Interviewer: What is the target?

Designer: CheW, a chemotaxis protein from Geothrix. The site is mostly strands, with hydrophobic side chains flanked by glutamates. Structures and outcomes here are all computed, with no experiment behind them.

Interviewer: The target sequence is: MSESRLLLHARAAGRAFLLPVSELREVVPGSPVTPIPSGPPGIQGVVLHHGEFLPVLDWGVVGGDSDHAAPPAVLAVLRPRLGLPLEGLAGTVEAPEGGLNDPPAEDAWGPILAGLCRLENQDLPVLDPDRLLALLHRLRKAR

The starting nanobody, numbered sequentially rather than by an antibody scheme, is: DVQLQASGGGSVQAGGSLRLSCVASQNIEGMELLGWYRQVPGSQRERVALILLTYIMYAGSVEGRFTISRDNAKNSIYLQMNNLKPEDSAVYYCRAHRRRTYWGQGTQVTVSS

Predicted structure:
């Protein structure tokens, strides 16, 4: 039997997307984010997670809304301790490894995607956490 | 391979309760997903409840009535079903996932009005 991977079906920045569960340390209910004035580009602030501060992504890096007045519904914690604030979860998708399509060239998420995963009646973007971290690193170096 | 053995089904009148159990042949602590699904003949298998890493999700139709839980020491997953309705009648399957999905054999739940 070929292996398959589990993908979290989530919403963020007004958009549905898929996130490999193997890249997650934890999924938890959201909590208020403490803003960091003049903090690193792409980070909106921190939350307390197991007694330590956890940086929380600002989806503005891919054109999302930068208004952070309300706590996120859910926080997906990547293995290299970055919190992804989610608007909600729709469930999980099981997919074979590989076989992703290229996103459109003009897609604002392009720099952080592994590709698109075809579901029954739609294509959903698959986030690549390594590419997201690389983007954040580049933003720090540009400053 | 992981073997999953489901039990606890049966017949009950509406408003009643049942507790489903699923015993795994191996340690479940490393599973990315543990869950319960159900299927009525002629329909696709639908999600009822799952534990995703540590996060618990329910289908809207069962929220507030069903509770999923786990006992790692017993390699077991449970589904407590309260205030059962005739539309909850189905074969219930447990699921575990790590690198591939494993399914239990199913246990029948029948709720009469």
């Amino acid at each position: 039997m070929s292996e398959s991977r589990l993908l979290l079906h989530a919403r963020a920045a007004g958009r549905a997307f898929l996130l490999p569960v193997s890249e997650l340390r934890e999924v938890v209910p959201g909590s208020p984010v403490t803003p960091i004035p003049s903090g690193p580009p792409g980070i909106q602030g921190v939350v307390l997670h197991h007694g330590e501060f956890l940086p929380v992504l600002d989806w503005g890096v891919v054109g999302g809304d930068s208004d952070h007045a309300a706590p996120p519904a859910v926080l997906a914690v990547l293995r290299p301790r970055l919190g992804l604030p989610l608007e909600g979860l729709a469930g999980t998708v099981e997919a074979p490894e590989g076989g992703l399509n290229d996103p459109p060239a003009e897609d604002a998420w392009g720099p952080i995607l592994a590709g698109l995963c075809r579901l029954e009646n739609q294509d959903l973007p698959v986030l690549d956490p390594d590419r997201l971290l690389a983007l954040l690193h580049r933003l720090r170096k540009a400053r | 391979d992981v073997q999953l053995q489901a039990s606890g089904g049966g017949s009950v009148q509406a408003g009643g309760s049942l507790r489903l159990s699923c015993v795994a042949s191996q340690n479940i602590e490393g599973m990315e997903l543990l869950g319960w699904y159900r299927q009525v003949p002629g329909s696709q298998r639908e999600r009822v409840a799952l534990i995703l890493l540590t996060y618990i999700m329910y289908a809207g139709s069962v929220e507030g009535r069903f509770t999923i839980s786990r006992d790692n020491a017993k390699n077991s997953i449970y589904l407590q079903m309260n205030n059962l309705k005739p539309e909850d009648s189905a074969v219930y399957y447990c699921r575990a996932h790590r690198r591939r999905t494993y399914w239990g054999q199913g246990t029948q739940v029948t709720v009469s009005s």

Each variant is compared with the incumbent, the best design so far. Take E32->L with T101->S. Binder E32, in CDR1, touches target V21, and T101, in CDR3, hydrogen-bonds to target E94. Is this a better binder?

Designer: It is predicted to be, and becomes the incumbent. L32 reaches target S22 as well as V21, and S101 keeps the E94 bond while adding one involving backbone. Binder R100 also meets target M1, though binder M57 leaves target G91. Leucine plausibly suits a valine neighbour better than a charge does, but either swap could be responsible.

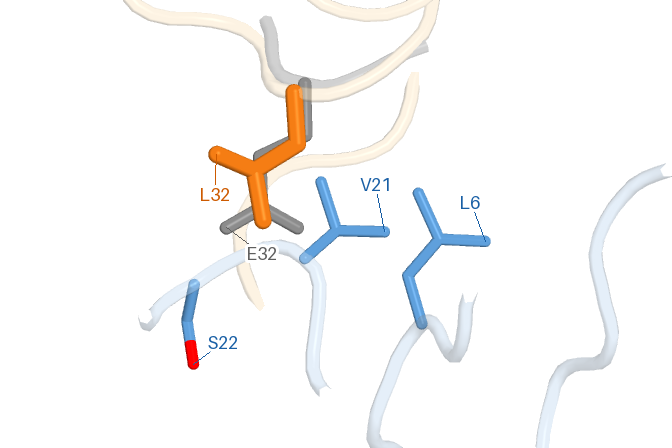
E32->L beside target L6, V21 and S22, with the old side chain gray, the new one orange and target residues blue. Here and below, any dashes link polar atoms that lie close in one sampled model; only those that persist from model to model count as bonds in the text.

Interviewer: In CDR2, L52 rests against target V21 and T92, while R95 in CDR3 forms a salt bridge with target E94. Would L52->S with R95->W hold on more firmly?

Designer: Far less firmly, by prediction, and no reliable pose emerges. Serine probably leaves a hydrophobic gap, and tryptophan cannot replace the charge pair.

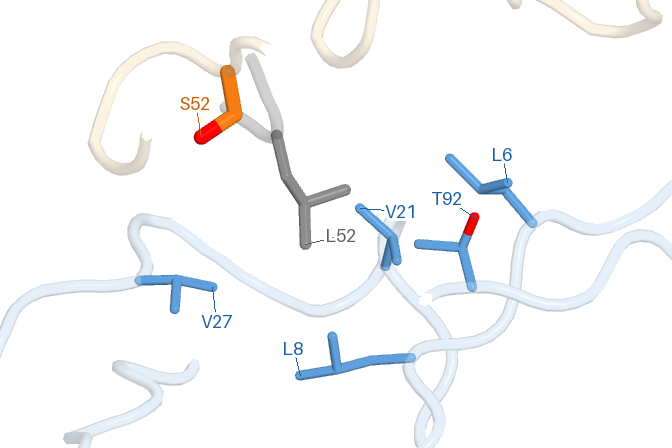
L52->S, overlaid on the earlier pose, with target L6, L8, V21, V27 and T92.

Interviewer: Binder Y55 covers target V27, V28, P29 and L89. R99 touches target E3 and pairs backbones with S4. Does Y55->L with R99->Q gain binding?

Designer: It is expected to lose a great deal, and its placement is uncertain. Leucine may be too small for the patch the ring spans, though the glutamine could also contribute.

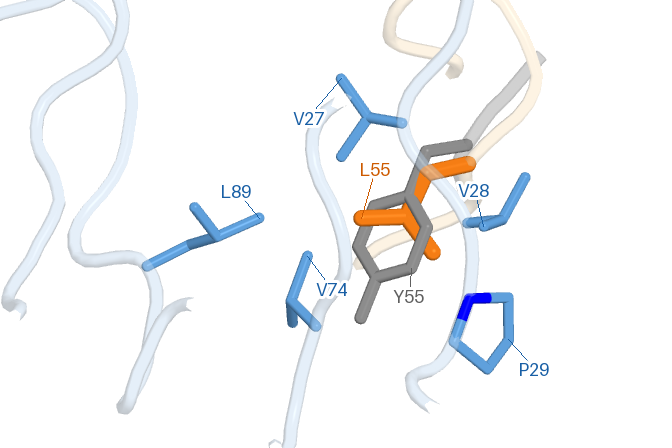
Y55->L with target V27, V28, P29, V74 and L89.

Interviewer: Binder L53 lies against target V21, L24 and E26. Does L53->E enhance binding?

Designer: Predicted binding is greatly diminished, with no dependable pose. The swap would put a negative charge beside two hydrophobic residues and another glutamate, likely costing packing and adding repulsion.

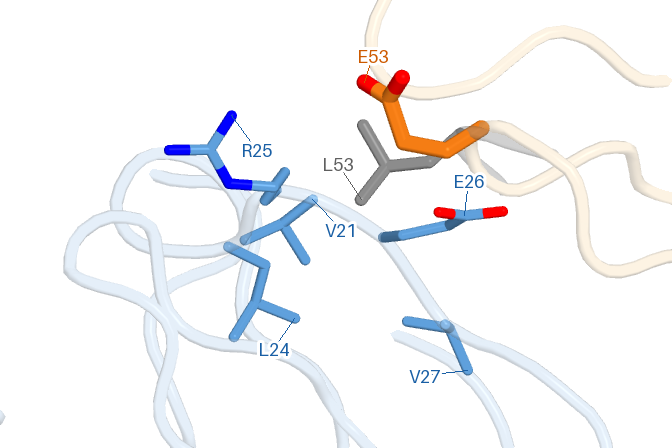
L53->E, overlaid on the earlier pose, with target V21, L24, R25, E26 and V27.

Interviewer: Binder T54 touches and hydrogen-bonds to target E26. Is T54->Y stronger?

Designer: Much weaker in the prediction. Y54 makes no consistent contact with the target, which suggests a long ring cannot supply threonine's close-range bond.

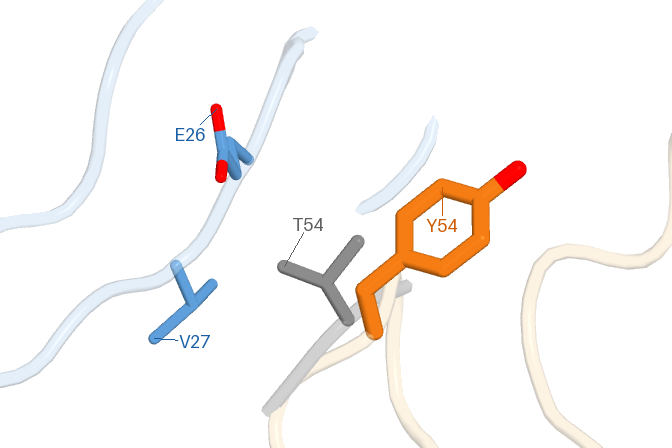
T54->Y with target E26 and V27.

Interviewer: Now H97->F with R99->N. Binder H97 contacts target L6 and E94, and R99 lies along E3 and S4. True or false: variant and incumbent bind about equally?

Designer: False. The variant is predicted to bind better and takes over. F97 adds target R5 to those contacts, while N99 keeps both the E3 contact and the backbone bond to S4. A nonpolar ring may fit better against L6, but the swaps' effects cannot be separated.

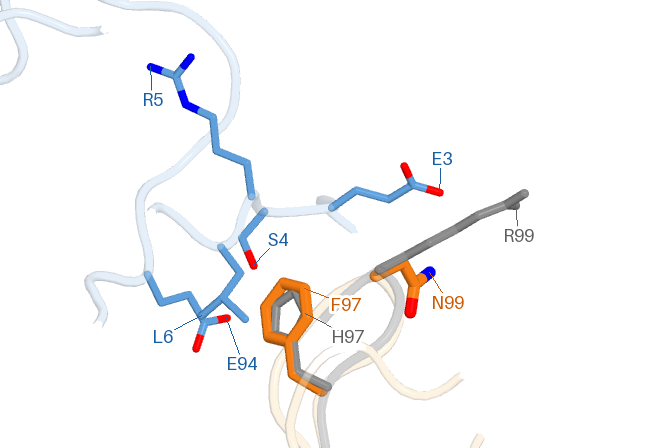
H97->F and R99->N with target E3, S4, R5, L6 and E94.

Interviewer: Binder L52 still sits on target V21 and T92. Does L52->I make a better binder?

Designer: The predictions say yes, so it is carried forward. I52 keeps both neighbours and reaches target L8, while the binder's framework R47 hydrogen-bonds to the backbone of target A90. The starting design has both contacts too, so isoleucine's different branching seems to restore a snug fit.

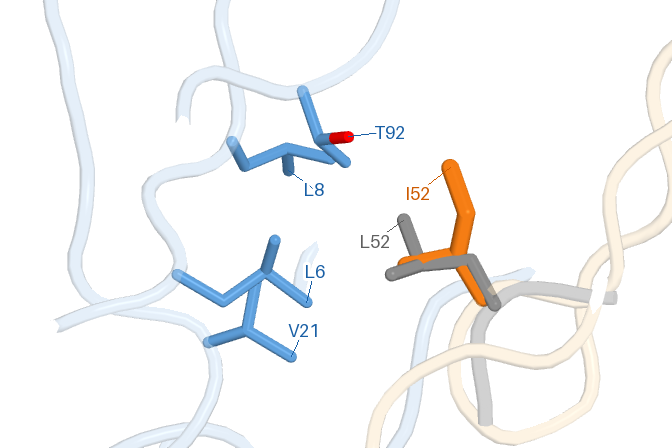
L52->I with target L6, L8, V21 and T92.

Interviewer: In this incumbent, T54 hydrogen-bonds to the backbone of target V27. Would T54->K grip more firmly?

Designer: The modelled grip is far looser. K54 finds no lasting partner, the binder shifts, and the bond from R47 to target A90 goes. Despite target E26 nearby, a positive charge apparently cannot substitute for a short side chain with a hydroxyl.

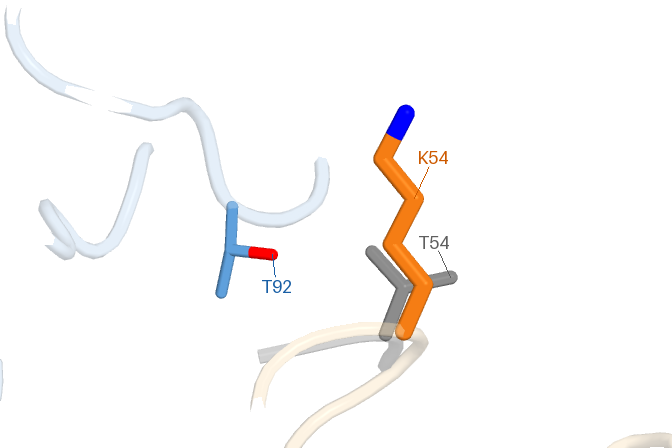
T54->K near target T92, with the old binder overlaid on the new pose.

Interviewer: Consider L53->E with Y55->I. L53 contacts target V21, L24 and E26, and Y55 spans V27 to P29 plus L89. Is that a gain of binding?

Designer: It is a large predicted loss, without a trustworthy pose. E53 is very damaging alone, so this says little about isoleucine at 55.

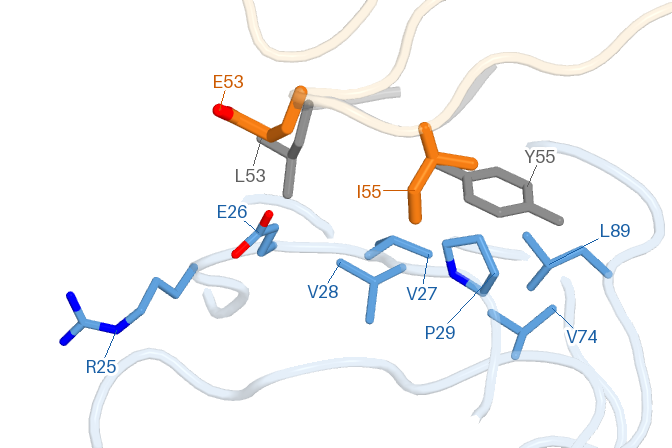
L53->E and Y55->I, overlaid on the earlier pose, with target R25, E26, V27, V28, P29, V74 and L89.

Interviewer: Binder L33 nestles against target L6 and T92, and S101 bonds to target E94. Is binding enhanced by L33->I with S101->E?

Designer: Computed binding drops sharply, and the complex has no clear arrangement. E101 would face another negative charge, making repulsion a likely cause, though I33 might also fit poorly.

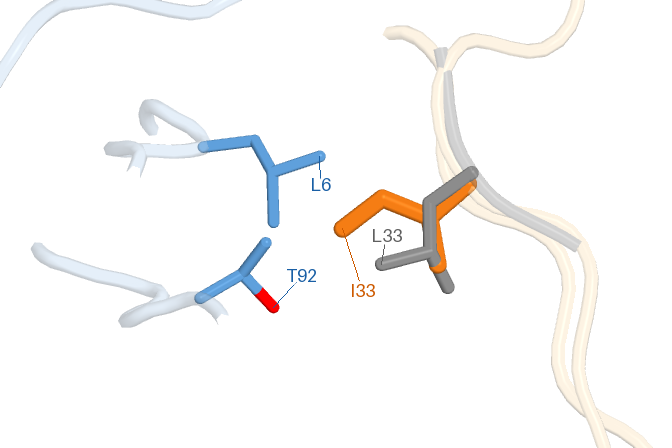
L33->I, overlaid on the earlier pose, with target L6 and T92.

Interviewer: What about T54->Y in the present incumbent, where threonine bonds to the target's V27 backbone? Is it stronger?

Designer: It is predicted to be far weaker, this time with no convincing pose. Tyrosine fares badly in both backgrounds, which points to a need for something compact here.

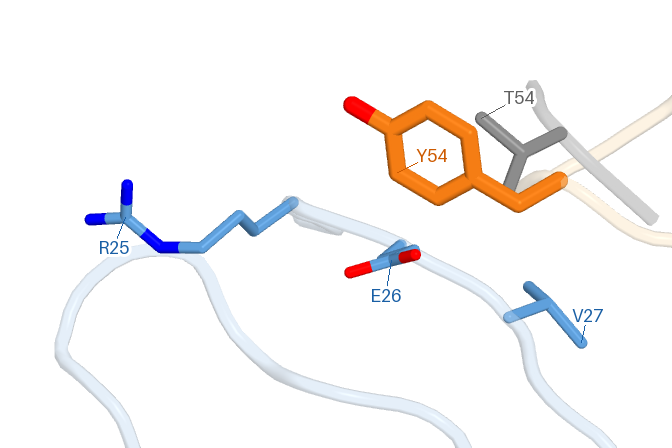
T54->Y, overlaid on the earlier pose, with target R25, E26 and V27.

Interviewer: Take Y55->Q with M57->I. Y55 covers target V27, V28, P29 and L89, and M57 touches L89 and G91. Would you expect about equal binding?

Designer: No, predicted binding is much worse, and the pose is unresolved. Glutamine lacks the ring's broad face, and isoleucine lacks methionine's reach, so either could leave target L89 poorly covered.

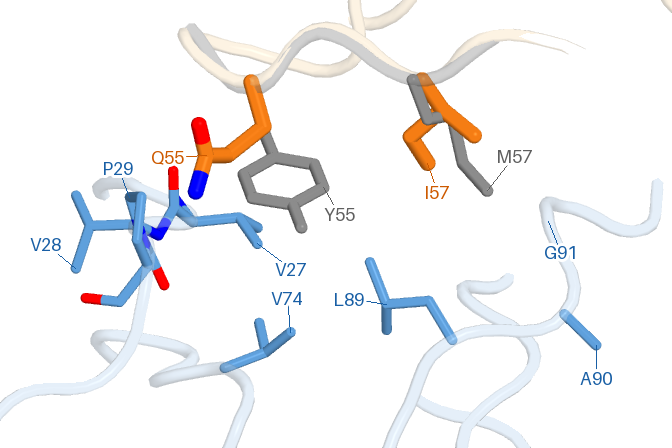
Y55->Q and M57->I, overlaid on the earlier pose, with target V27, V28, P29, V74, L89, A90 and G91.

Interviewer: Binder F97 contacts target R5, L6 and E94. Is F97->Y a better binder?

Designer: A poorer one, as modelled. Y97 keeps those neighbours and even hydrogen-bonds to the L6 backbone. However, binder L32 loses target L6, L33 loses T92, and N99 no longer packs against E3. Accommodating the hydroxyl seems to cost more than its bond repays.

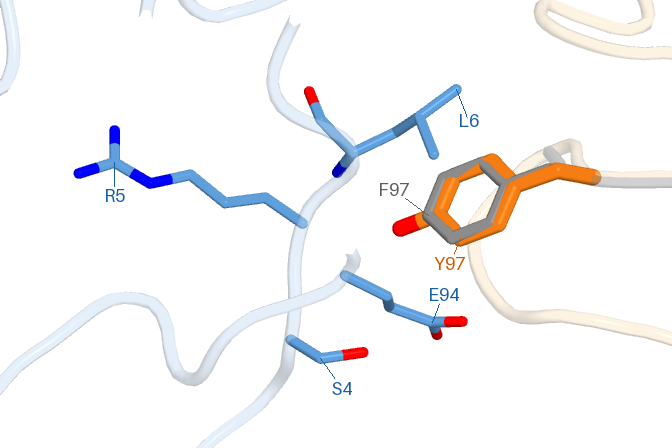
F97->Y with target S4, R5, L6 and E94.

Interviewer: And F97->Y with N99->S? F97 has those same neighbours, while N99 touches and hydrogen-bonds to target E3 and pairs backbones with S4. Would that hold more firmly?

Designer: Far less firmly, according to the predictions. Y97 again bonds to the L6 backbone, but S99 only grazes S4. Binder L32 and L33 lose the same contacts, and I52 loses target V21. The drop exceeds that for tyrosine alone, suggesting serine supports this loop less well than asparagine.

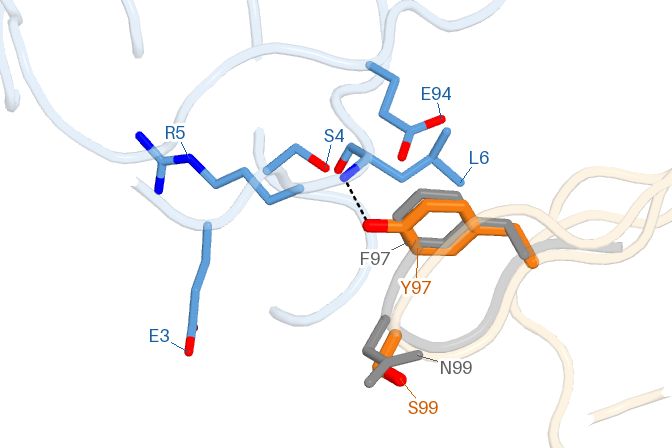
F97->Y and N99->S with target E3, S4, R5, L6 and E94.

Interviewer: Binder R95 makes the salt bridge to target E94, and R100 touches target M1. Does R95->K with R100->P gain binding?

Designer: It loses heavily in the prediction, leaving no credible pose. Lysine keeps the charge but lacks arginine's reach and forked tip, while proline could distort CDR3. Either might explain it.

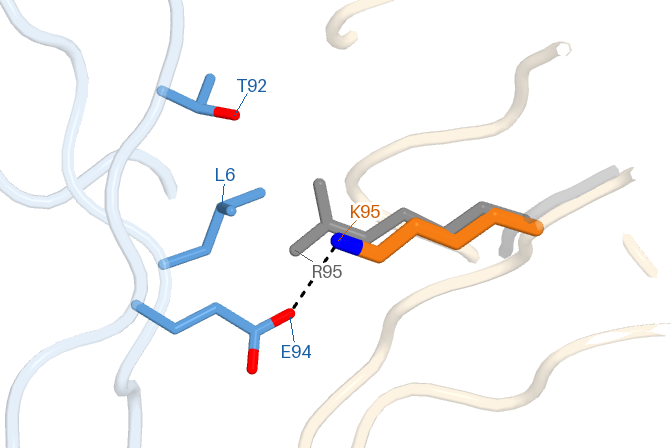
R95->K with target L6, T92 and E94.

Interviewer: Which design comes out best overall?

Designer: The one carrying E32->L, L52->I, H97->F, R99->N and T101->S. Its predicted binding is far better than the start's, and its interface is modelled with confidence.

Its sequence is: DVQLQASGGGSVQAGGSLRLSCVASQNIEGMLLLGWYRQVPGSQRERVALIILTYIMYAGSVEGRFTISRDNAKNSIYLQMNNLKPEDSAVYYCRAFRNRSYWGQGTQVTVSS

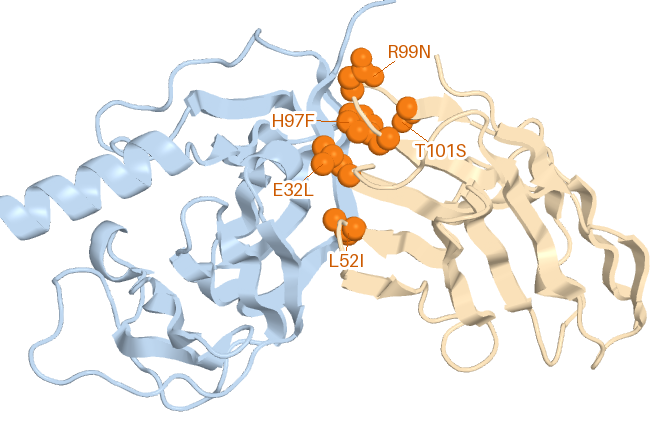
The whole final complex, with the target pale blue, the binder pale orange and the changed side chains as orange spheres.

Interviewer: So what does this target want from a binder?

Designer: The predictions favor hydrophobic binder residues over target L6, L8, V21 and L24: leucines at 32, 33 and 53, isoleucine at 52 and phenylalanine at 97. They favor a compact threonine at 54, bonding to the target's strand. Binder Y55 and M57 cover the patch around target L89, R95 and S101 engage E94, and N99 holds E3 and S4, though those positions change only in paired swaps.

The clearest things to avoid are glutamate at 53, long or bulky side chains at 54, and tyrosine at 97. With less certainty, avoid shrinking 52 or 99 to serine, removing the ring at 55, replacing R95, or placing a negative charge next to target E94.